The target is the ubiquinone/menaquinone biosynthesis C-methylase UbiE from Actinomycetes, possibly one domain of it.

Target sequence: MNSQAVRAQQITEWTLCAGAWREYRANFVEPSRPITETMLRLADLRPGERVLDLACGVGNPALDAAARVGADGHVLGLDLVEAMVDGARAVAAEAGVRNVEFRTIPDERTLGVPDATFDAATCRAGLQYMPDRAGAMEAVLRALRPGGRFVAMTLGSAERCMPFQLTNGIVSRHVPLPAKAPDDDSGPVGLSSLKELVHLFGEAGFVDLRTEVFEAPIFEAADPASAWEFFARTAGPFIPLLESLPEPTRQAIHEDAVRTFGAAFPDGPVRPTGEVLVVCGRRPD

Starting binder sequence: MDKEKFAEEFKKSLGEDAYKEFVDKILKDLADAVKEGDLDAYLEAKKAGYRFYVKFYEKNRDNPELAKQFLGALQQIMRDVEFEAIEEKMAAQ

Folding the sequences together gives this model.
């Protein structure tokens, strides 16, 4: 697989939905706070520290890391996608967060930072999209000071993550979907084995690995229609297909989504949970 | 479904003129949009490609497995065109 072609396609797909990810931050940032709290606790962030957030998206968890390290600390968020970086900057400005900076990078191996500068690094739901995961791990290791910590989070398999179970079911009932190409392991559940994630850390040279596997809310929407809107606006690869459908098919999908999410969450907001995999490692001395 | 079978089924259900439009215009528009970094053109070309799947599905409602195979082949062909266009863009730099 051509890594540069994969990156270029990823940039296009994420750019299509970056505005929605910014707009719908309230649907995932606070509802998935247990994930952020686990990552930042394992990173062992101290006041005054420098933090690197790889694949920062629209600033989650970068903004929470900035609060944790305080005004004397600093967070640098990095992402391939300029529209995501622009969103993160806007969110930080709106929130009055000043000890954070966001930059685009050309690829996951080229961070544009001096060696041994950061006390900690985070990557929330980013590694699974990267075509060169080993290169990303090496780049993060080099950016960390000796003794610095890296915390990465990914999702478990699709059948262990309710958002994907439900939305894949809904879409496939109205639009037959093919199996994923055998050589394409990128995507929201593309790094869904704790064993694989641990191996990735070990091969890169991280030591003292700690792991946590738990269930957490992935997003929350006030009602079933809003849950579908969140998916339809944020799932970049699905956007061209969904927009191509005739109105009766789109309406049928919407009605199915309302029925499916309503049945799963009859008494409250739509708040699907998923399996979360977190690994923390330390750069050796 | 391989590319030869895809073309055969496309022409059978949607006609030779539609197949020429897909190959000669839609895939070309997709490649051009990728090379130019034109996001709106990219989205429109992808949507135009998927509309042929919608038409194919409408004409083959009694064979949903065939429609599923057709969509898979359509997606793979568009993905191959995107990757080729990206590689051409990188080689020209």
């Amino acid at each position: 697989m051509n890594s540069q072609a994969v990156r270029a396609q990823q940039i296009t797909e994420w750019t299509l939905c970056a505005g929605a990810w910014r707009e719908y931050r309230a649907n995932f940032v606070e509802p998935s706070r247990p994930i952020t709290e686990t990552m930042l606790r394992l990173a062992d962030l101290r006041p005054g520290e420098r933090v690197l957030d790889l694949a920062c998206g629209v600033g989650n968890p970068a903004l929470d890391a900035a609060a944790r390290v305080g005004a004397d600390g600093h967070v640098l968020g990095l992402d391939l996608v300029e529209a995501m970086v622009d969103g993160a900057r806007a969110v930080a400005a709106e929130a009055g967060v000043r000890n954070v900076e966001f930059r685009t990078i050309p690829d996951e191996r080229t961070l544009g930072v001096p060696d041994a500068t950061f006390d900690a690094a985070t990557c929330r739901a980013g590694l699974q999209y990267m075509p060169d995961r080993a290169g990303a791990m090496e780049a993060v290791l080099r950016a960390l000071r000796p003794g610095g910590r890296f915390v990465a989070m990914t999702l478990g398999s699709a059948e262990r993550c309710m958002p994907f179970q439900l939305t894949n079911g809904i879409v496939s009932r109205h639009v037959p979907l093919p199996a994923k190409a055998p050589d394409d392991d990128s995507g929201p559940v593309g790094l869904s084995s704790l064993k694989e994630l641990v191996h990735l850390f070990g091969e890169a040279g991280f030591v003292d690995l700690r792991t946590e596997v738990f269930e957490a809310p992935i997003f929350e929407a006030a009602d079933p229609a809003s849950a579908w809107e969140f998916f339809a606006r944020t799932a970049g690869p699905f956007i061209p297909l969904l927009e191509s459908l005739p109105e009766p098919t789109r309406q049928a999908i919407h009605e199915d989504a309302v029925r499916t999410f309503g049945a799963a969450f009859p008494d409250g907001p739509v708040r699907p949970t998923g399996e979360v995999l977190v690994v923390c490692g330390r750069r050796p001395d | 479904m391989d590319k030869e079978k895809f073309a055969e089924e496309f022409k059978k259900s949607l006609g030779e003129d539609a197949y020429k439009e897909f190959v000669d215009k839609i895939l070309k528009d997709l490649a051009d949009a990728v090379k130019e970094g034109d996001l709106d053109a990219y989205l429109e070309a992808k949507k135009a490609g998927y509309r042929f799947y919608v038409k194919f599905y409408e004409k083959n409602r009694d064979n949903p497995e065939l429609a599923k195979q057709f969509l898979g082949a359509l997606q793979q062909i568009m993905r191959d065109v995107e990757f080729e266009a990206i590689e051409e863009k990188m080689a020209a730099q």

All structures and binding changes below were computed with a prediction model, and none was measured in the lab.

### K to R at position 47, K to E at position 68

The first variant changed two lysines of the starting binder. K47, on the binder's third helix, packed against the target's P240 and E243 and formed a salt bridge with E243. K68, on the fourth helix, only skimmed the target's P176. One mutation kept the positive charge; the other reversed it.

The pair was predicted to diminish binding, so the starting design remained the best so far. R47 sat loosely near P240, E243 and S244 without the salt bridge, and E68 had no lasting contact with the target. The binder's E82 also lost its hydrogen bond to the target's Q9. Since arginine is also positive, charge alone probably did not secure the contact at 47, but the two mutations were not separated.

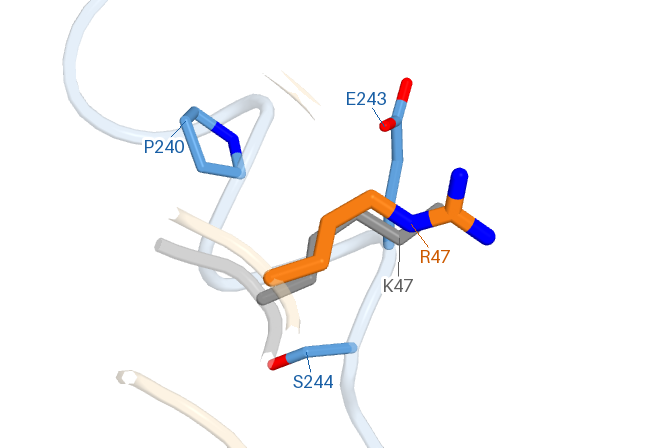
K to R at position 47, with the old side chain in gray, the new one in orange and the target's P240, E243 and S244 in blue. These views use one predicted model apiece and draw its polar contacts as dashes; the text goes by what most predictions agree on, which may be fewer bonds.

### F to I at position 83

F83, on the binder's fourth helix, lay against the target's A5, V6 and Q9, all on one target helix. Isoleucine is also hydrophobic, but it is smaller and has no aromatic ring.

The calculation disfavored this mutation, and the starting design was kept. I83 packed against the target's M1 instead of A5, V6 and Q9, and the hydrogen bond from the binder's E82 to Q9 disappeared. The likely reason is size: isoleucine may be too small to cover the surface that the phenylalanine ring had filled.

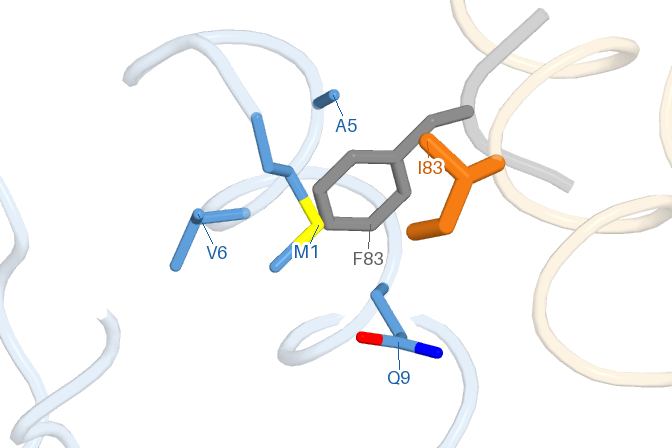
F to I at position 83, beside the target's M1, A5, V6 and Q9.

### Y to R at position 53

Y53, on the binder's third helix, packed against P176 in a target loop. The variant replaced its aromatic ring with a long, positively charged side chain.

Predicted binding fell sharply, and the mutation was not carried forward. R53 made only slight contact with the target's P176 and L177. A charged group probably gains little beside proline and leucine, whereas a tyrosine ring can pack against them.

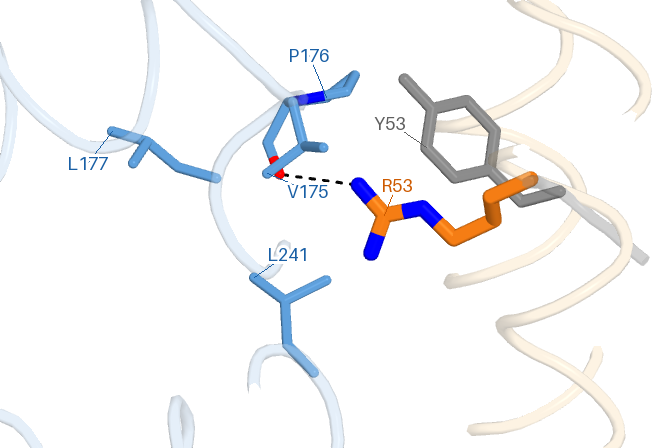
Y to R at position 53, near the target's V175, P176, L177 and L241.

### L to Y at position 43, V to I at position 54

Both residues belong to the binder's third helix. L43 packed against the target's P240, and V54 against P246 in a target loop. Each mutation added bulk, and tyrosine also brought a hydroxyl group.

Together they were predicted to diminish binding, leaving the starting design in place. Y43 reached the target's L16, I239 and P240 and hydrogen-bonded to E243, while I54 touched S244, L245 and P246. Yet the binder's K47 lost its packing on P240 and E243 along with its salt bridge to E243. The added bulk may have cost more at K47 than it gained, though the share of each mutation is unknown.

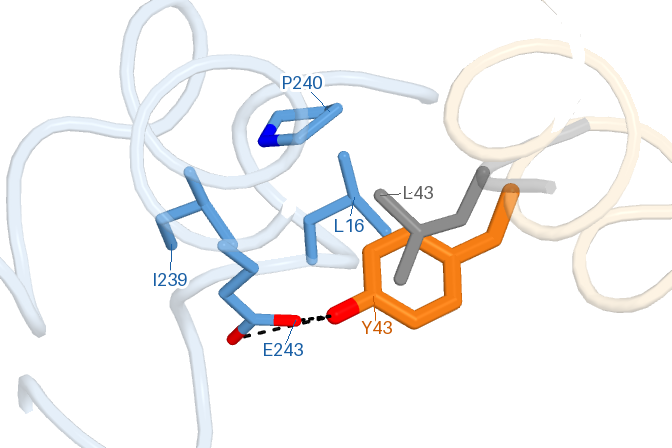
L to Y at position 43, with the target's L16, I239, P240 and E243.

### E to R at position 87

E87, near the end of the binder's fourth helix, hydrogen-bonded to the target's N2, close to the start of the target chain. Arginine reversed the charge at this position.

The calculation saw almost no difference, so the starting design stayed the best so far. R87 lost the hydrogen bond and only brushed the target's M1 and N2. The bond to N2 therefore seems to have contributed little to predicted binding. As asparagine is neutral, the reversed charge met no obvious attraction or repulsion there.

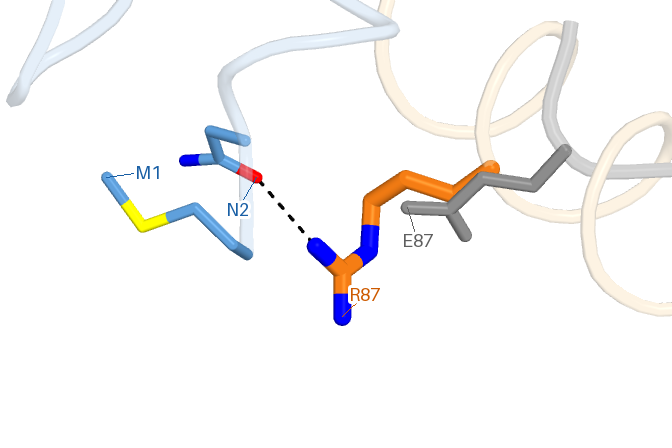
E to R at position 87, near the target's M1 and N2.

### Y to W at position 42, Y to F at position 57

Both tyrosines sat on the binder's third helix. Y42 packed against the target's T12, and Y57 against P176. The first mutation enlarged the aromatic side chain; the second removed only a hydroxyl group.

This pair was predicted to boost binding by a wide margin and became the best design so far, so W42 and F57 were carried forward. W42 kept T12 and added the target's P240, while F57 still packed on P176. Two contacts were lost: the binder's Q75 with P178, and E82's hydrogen bond to Q9. Tryptophan's larger surface may have helped, but the pair was tested only together, so neither mutation can claim the gain.

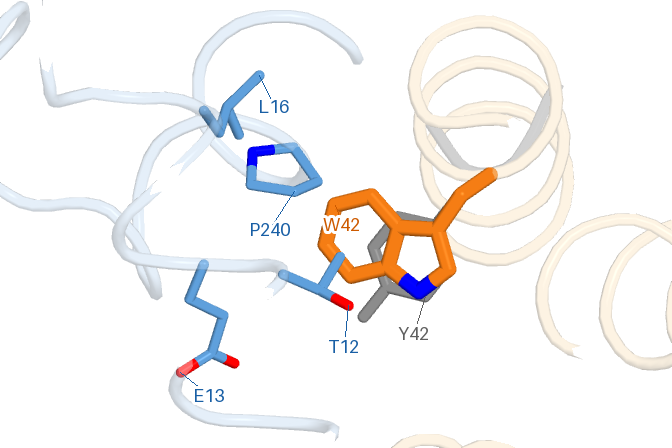
Y to W at position 42, with the target's T12, E13, L16 and P240.

### E to H at position 58

E58, the residue after F57, came only lightly near the target's P246. Histidine replaced its negative charge with an aromatic ring that is mostly neutral at physiological pH.

Predicted binding dropped, and the design with W42 and F57 was retained. H58 lay loosely near the target's T249. Elsewhere the binder's Y53 gained packing on P176 and L241, and Q75 on P178, while K68 and L71 lost contact with L177. These mixed shifts do not clearly explain the decline.

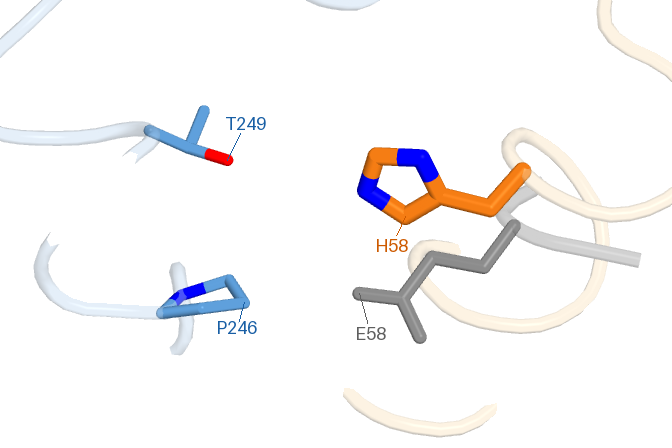
E to H at position 58, with the target's P246 and T249.

### Y to F at position 19, V to P at position 54

Y19, on the binder's second helix, had no lasting contact with the target. V54, on the third, packed against the target's P246. The variant removed a hydroxyl group at 19 and placed a proline within a helix at 54.

The calculation strongly disfavored the pair, and neither mutation was kept. P54 still packed on P246, but the binder's K47 lost its packing on P240 and E243, and Y53 lost its hydrogen bond to the backbone of P176. Some contacts appeared, including W42 with L16. Proline disrupts the regular hydrogen bonding of a helix, which may be why neighboring contacts shifted, although the effect of Y19F was not tested separately.

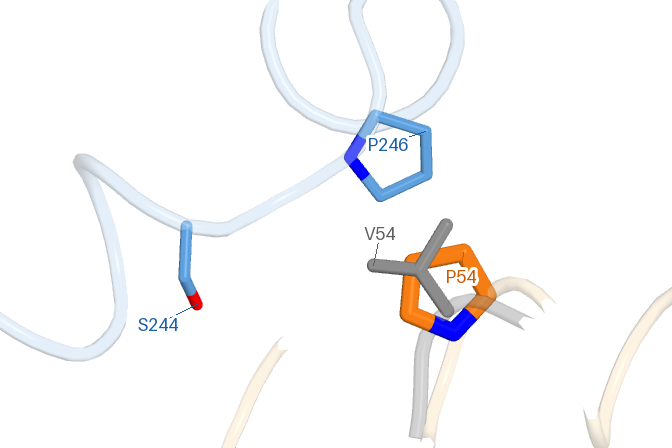
V to P at position 54, with the old binder laid onto the new pose and the target's S244 and P246 shown.

### R to S at position 79, F to H at position 83

R79 and F83 both lay on the binder's fourth helix. R79 packed on the target's Q9 and formed a salt bridge with D184. F83 packed on M1, A5, V6 and Q9. The variant shortened the first side chain and made the second more polar.

Predicted binding was essentially unchanged, so the best design so far stayed as it was. S79 only grazed Q9, and the salt bridge was gone. H83 kept M1 and A5 and hydrogen-bonded to Q9. That new bond may have offset some of the lost packing, but the separate effects cannot be told apart.

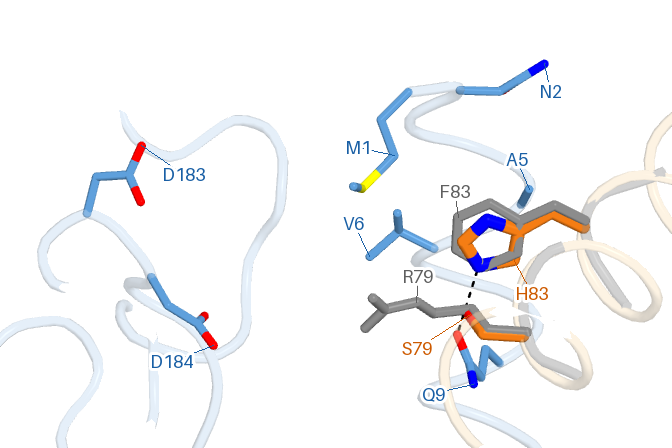
R to S at position 79 and F to H at position 83, with the target's M1, N2, A5, V6, Q9, D183 and D184.

### R to L at position 51

R51, on the binder's third helix, packed against the target's S244. Leucine exchanged a long, charged side chain for a shorter, hydrophobic one.

This mutation was predicted to diminish binding and was set aside. L51 made only faint contact with S244. Serine is small and polar, so a hydrophobic side chain probably had little to gain there.

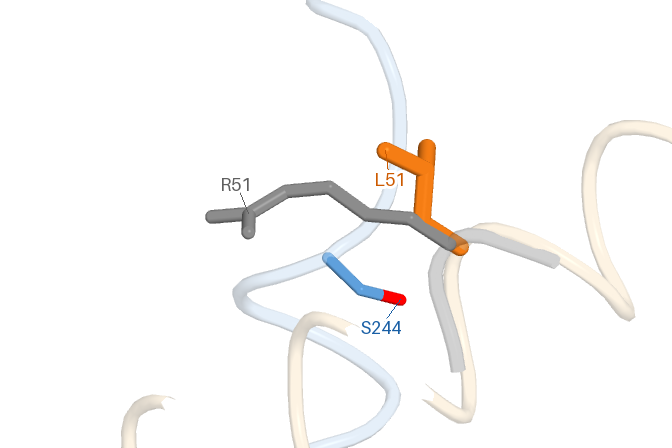
R to L at position 51, beside the target's S244.

### L to Q at position 43

In the best design so far, L43 packed on the target's L16 and P240. Glutamine is similar in size but polar, and can form hydrogen bonds.

The calculation disfavored it heavily, and leucine stayed. Q43 still touched L16 and gained a hydrogen bond to E243, but lost P240. Other binder contacts went too: W42 with P240, Y53 with V175, and R79's salt bridge with D184. A polar side chain is probably a poor substitute where leucine packs against hydrophobic residues, even with a new hydrogen bond.

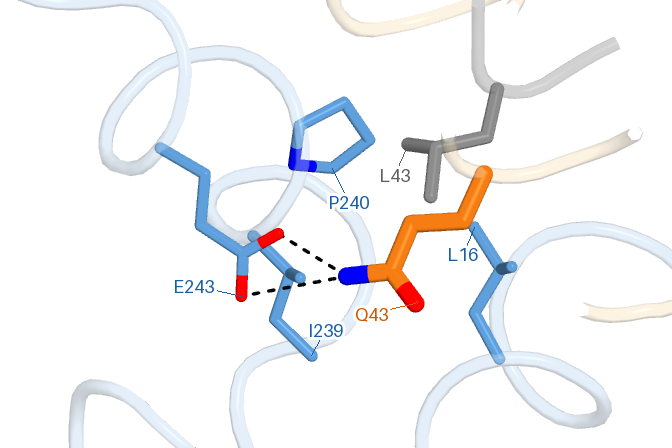
L to Q at position 43, with the target's L16, I239, P240 and E243.

### E to R at position 87, with W42 and F57 present

This mutation had been tried on the starting design; here it was made on the improved one. E87 again hydrogen-bonded to the target's N2.

Once more, predicted binding hardly moved, and E87 was retained. R87 merely skimmed N2 without the hydrogen bond. The repeat supports the earlier inference that this bond matters little.

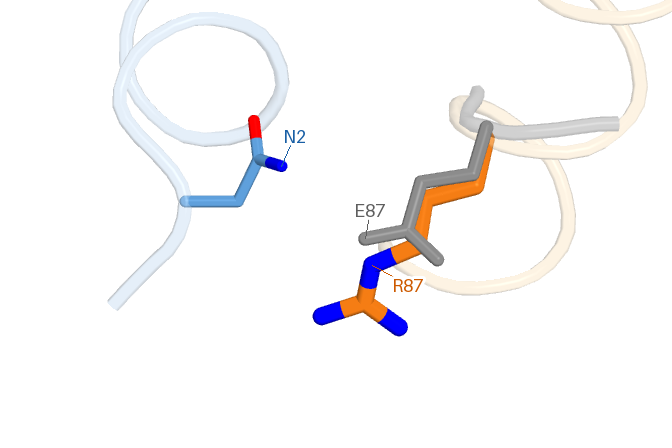
E to R at position 87 in the improved design, near the target's N2.

### F to G at position 57

F57 packed its ring against the target's P176. Glycine has no side chain beyond a hydrogen atom.

Predicted binding was diminished, so F57 remained. G57 had no lasting contact with the target, and the binder's Y53 lost its hydrogen bond to the backbone of P176. L71 gained packing on P176, but this did not make up for the loss. The missing aromatic surface is a likely cause; glycine's flexibility may also have loosened the helix.

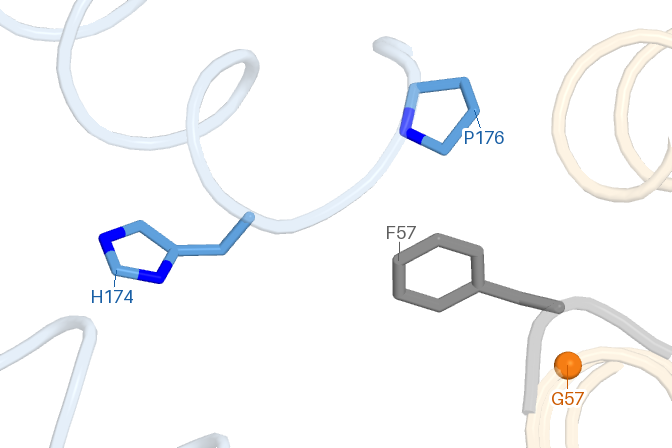
F to G at position 57, near the target's H174 and P176.

### P to L at position 64

P64, at the beginning of the binder's fourth helix, lay at the edge of the target's P176. Leucine is also hydrophobic but lacks proline's rigid ring.

The mutation was predicted to boost binding, and L64 joined W42 and F57 in the best design so far. Its contact with P176 stayed slight, and the binder's R79 lost its salt bridge with D184. The contacts therefore do not explain the gain. An effect on the binder's own helix is possible, since leucine generally suits helices better than proline.

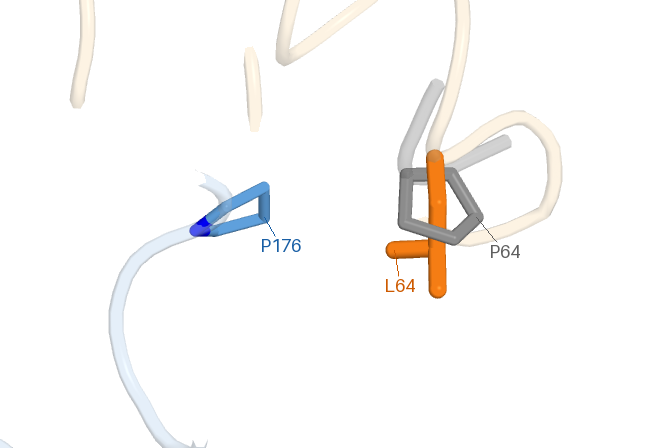
P to L at position 64, near the target's P176.

### Q to E at position 76

Q76, on the binder's fourth helix, had no lasting contact with the target. Glutamate is nearly the same size but adds a negative charge.

The calculation registered no meaningful change, and Q76 was kept. E76 also stayed clear of the target, which fits the flat result.

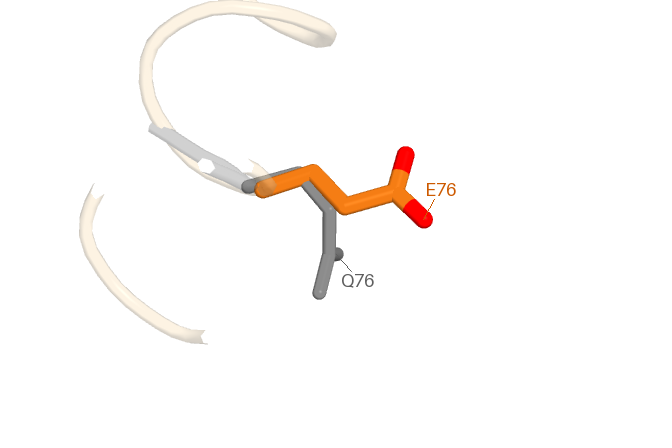
Q to E at position 76, where no target residue is close enough to be drawn.

### The final design and what this target wants

The overall best design carried Y to W at position 42, Y to F at position 57 and P to L at position 64. Its predicted binding was far better than that of the starting design.

Final binder sequence: MDKEKFAEEFKKSLGEDAYKEFVDKILKDLADAVKEGDLDAWLEAKKAGYRFYVKFFEKNRDNLELAKQFLGALQQIMRDVEFEAIEEKMAAQ

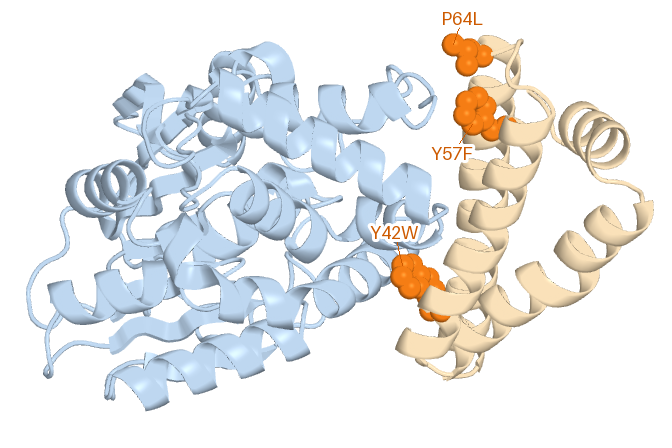
The whole final complex, with the target in pale blue, the binder in pale orange and the changed side chains as orange spheres.

The predictions favor a binder whose third helix presents a mostly hydrophobic and aromatic face. L43 should stay leucine against the target's L16 and P240: glutamine did much worse, and tyrosine did worse in a pair. W42, beside T12 and P240, and F57, on P176, belong to the strongest improvement, though their shares are unknown. Position 57 needs a side chain, as glycine was disfavored, and Y53 should not become arginine.

Charge has its place at the edge of this face. K47 pairs with the target's E243, and arginine was no improvement in the one pair that tested it. R51 was preferred to leucine beside S244, and E58 to histidine. V54 suits P246; isoleucine and proline there both came in disfavored pairs, so the evidence is suggestive rather than clean.

On the fourth helix, F83 covers M1, A5, V6 and Q9. Isoleucine was disfavored, while histidine was tolerated alongside the R79 mutation. L64 is favored for reasons the contacts do not show. Positions 87 and 76 appear forgiving to the changes tried.

The main things to avoid are polar or charged replacements within the hydrophobic face, loss of the side chain at 57 and, more tentatively, proline inside the third helix. A new hydrogen bond is not enough if the packing around it is lost.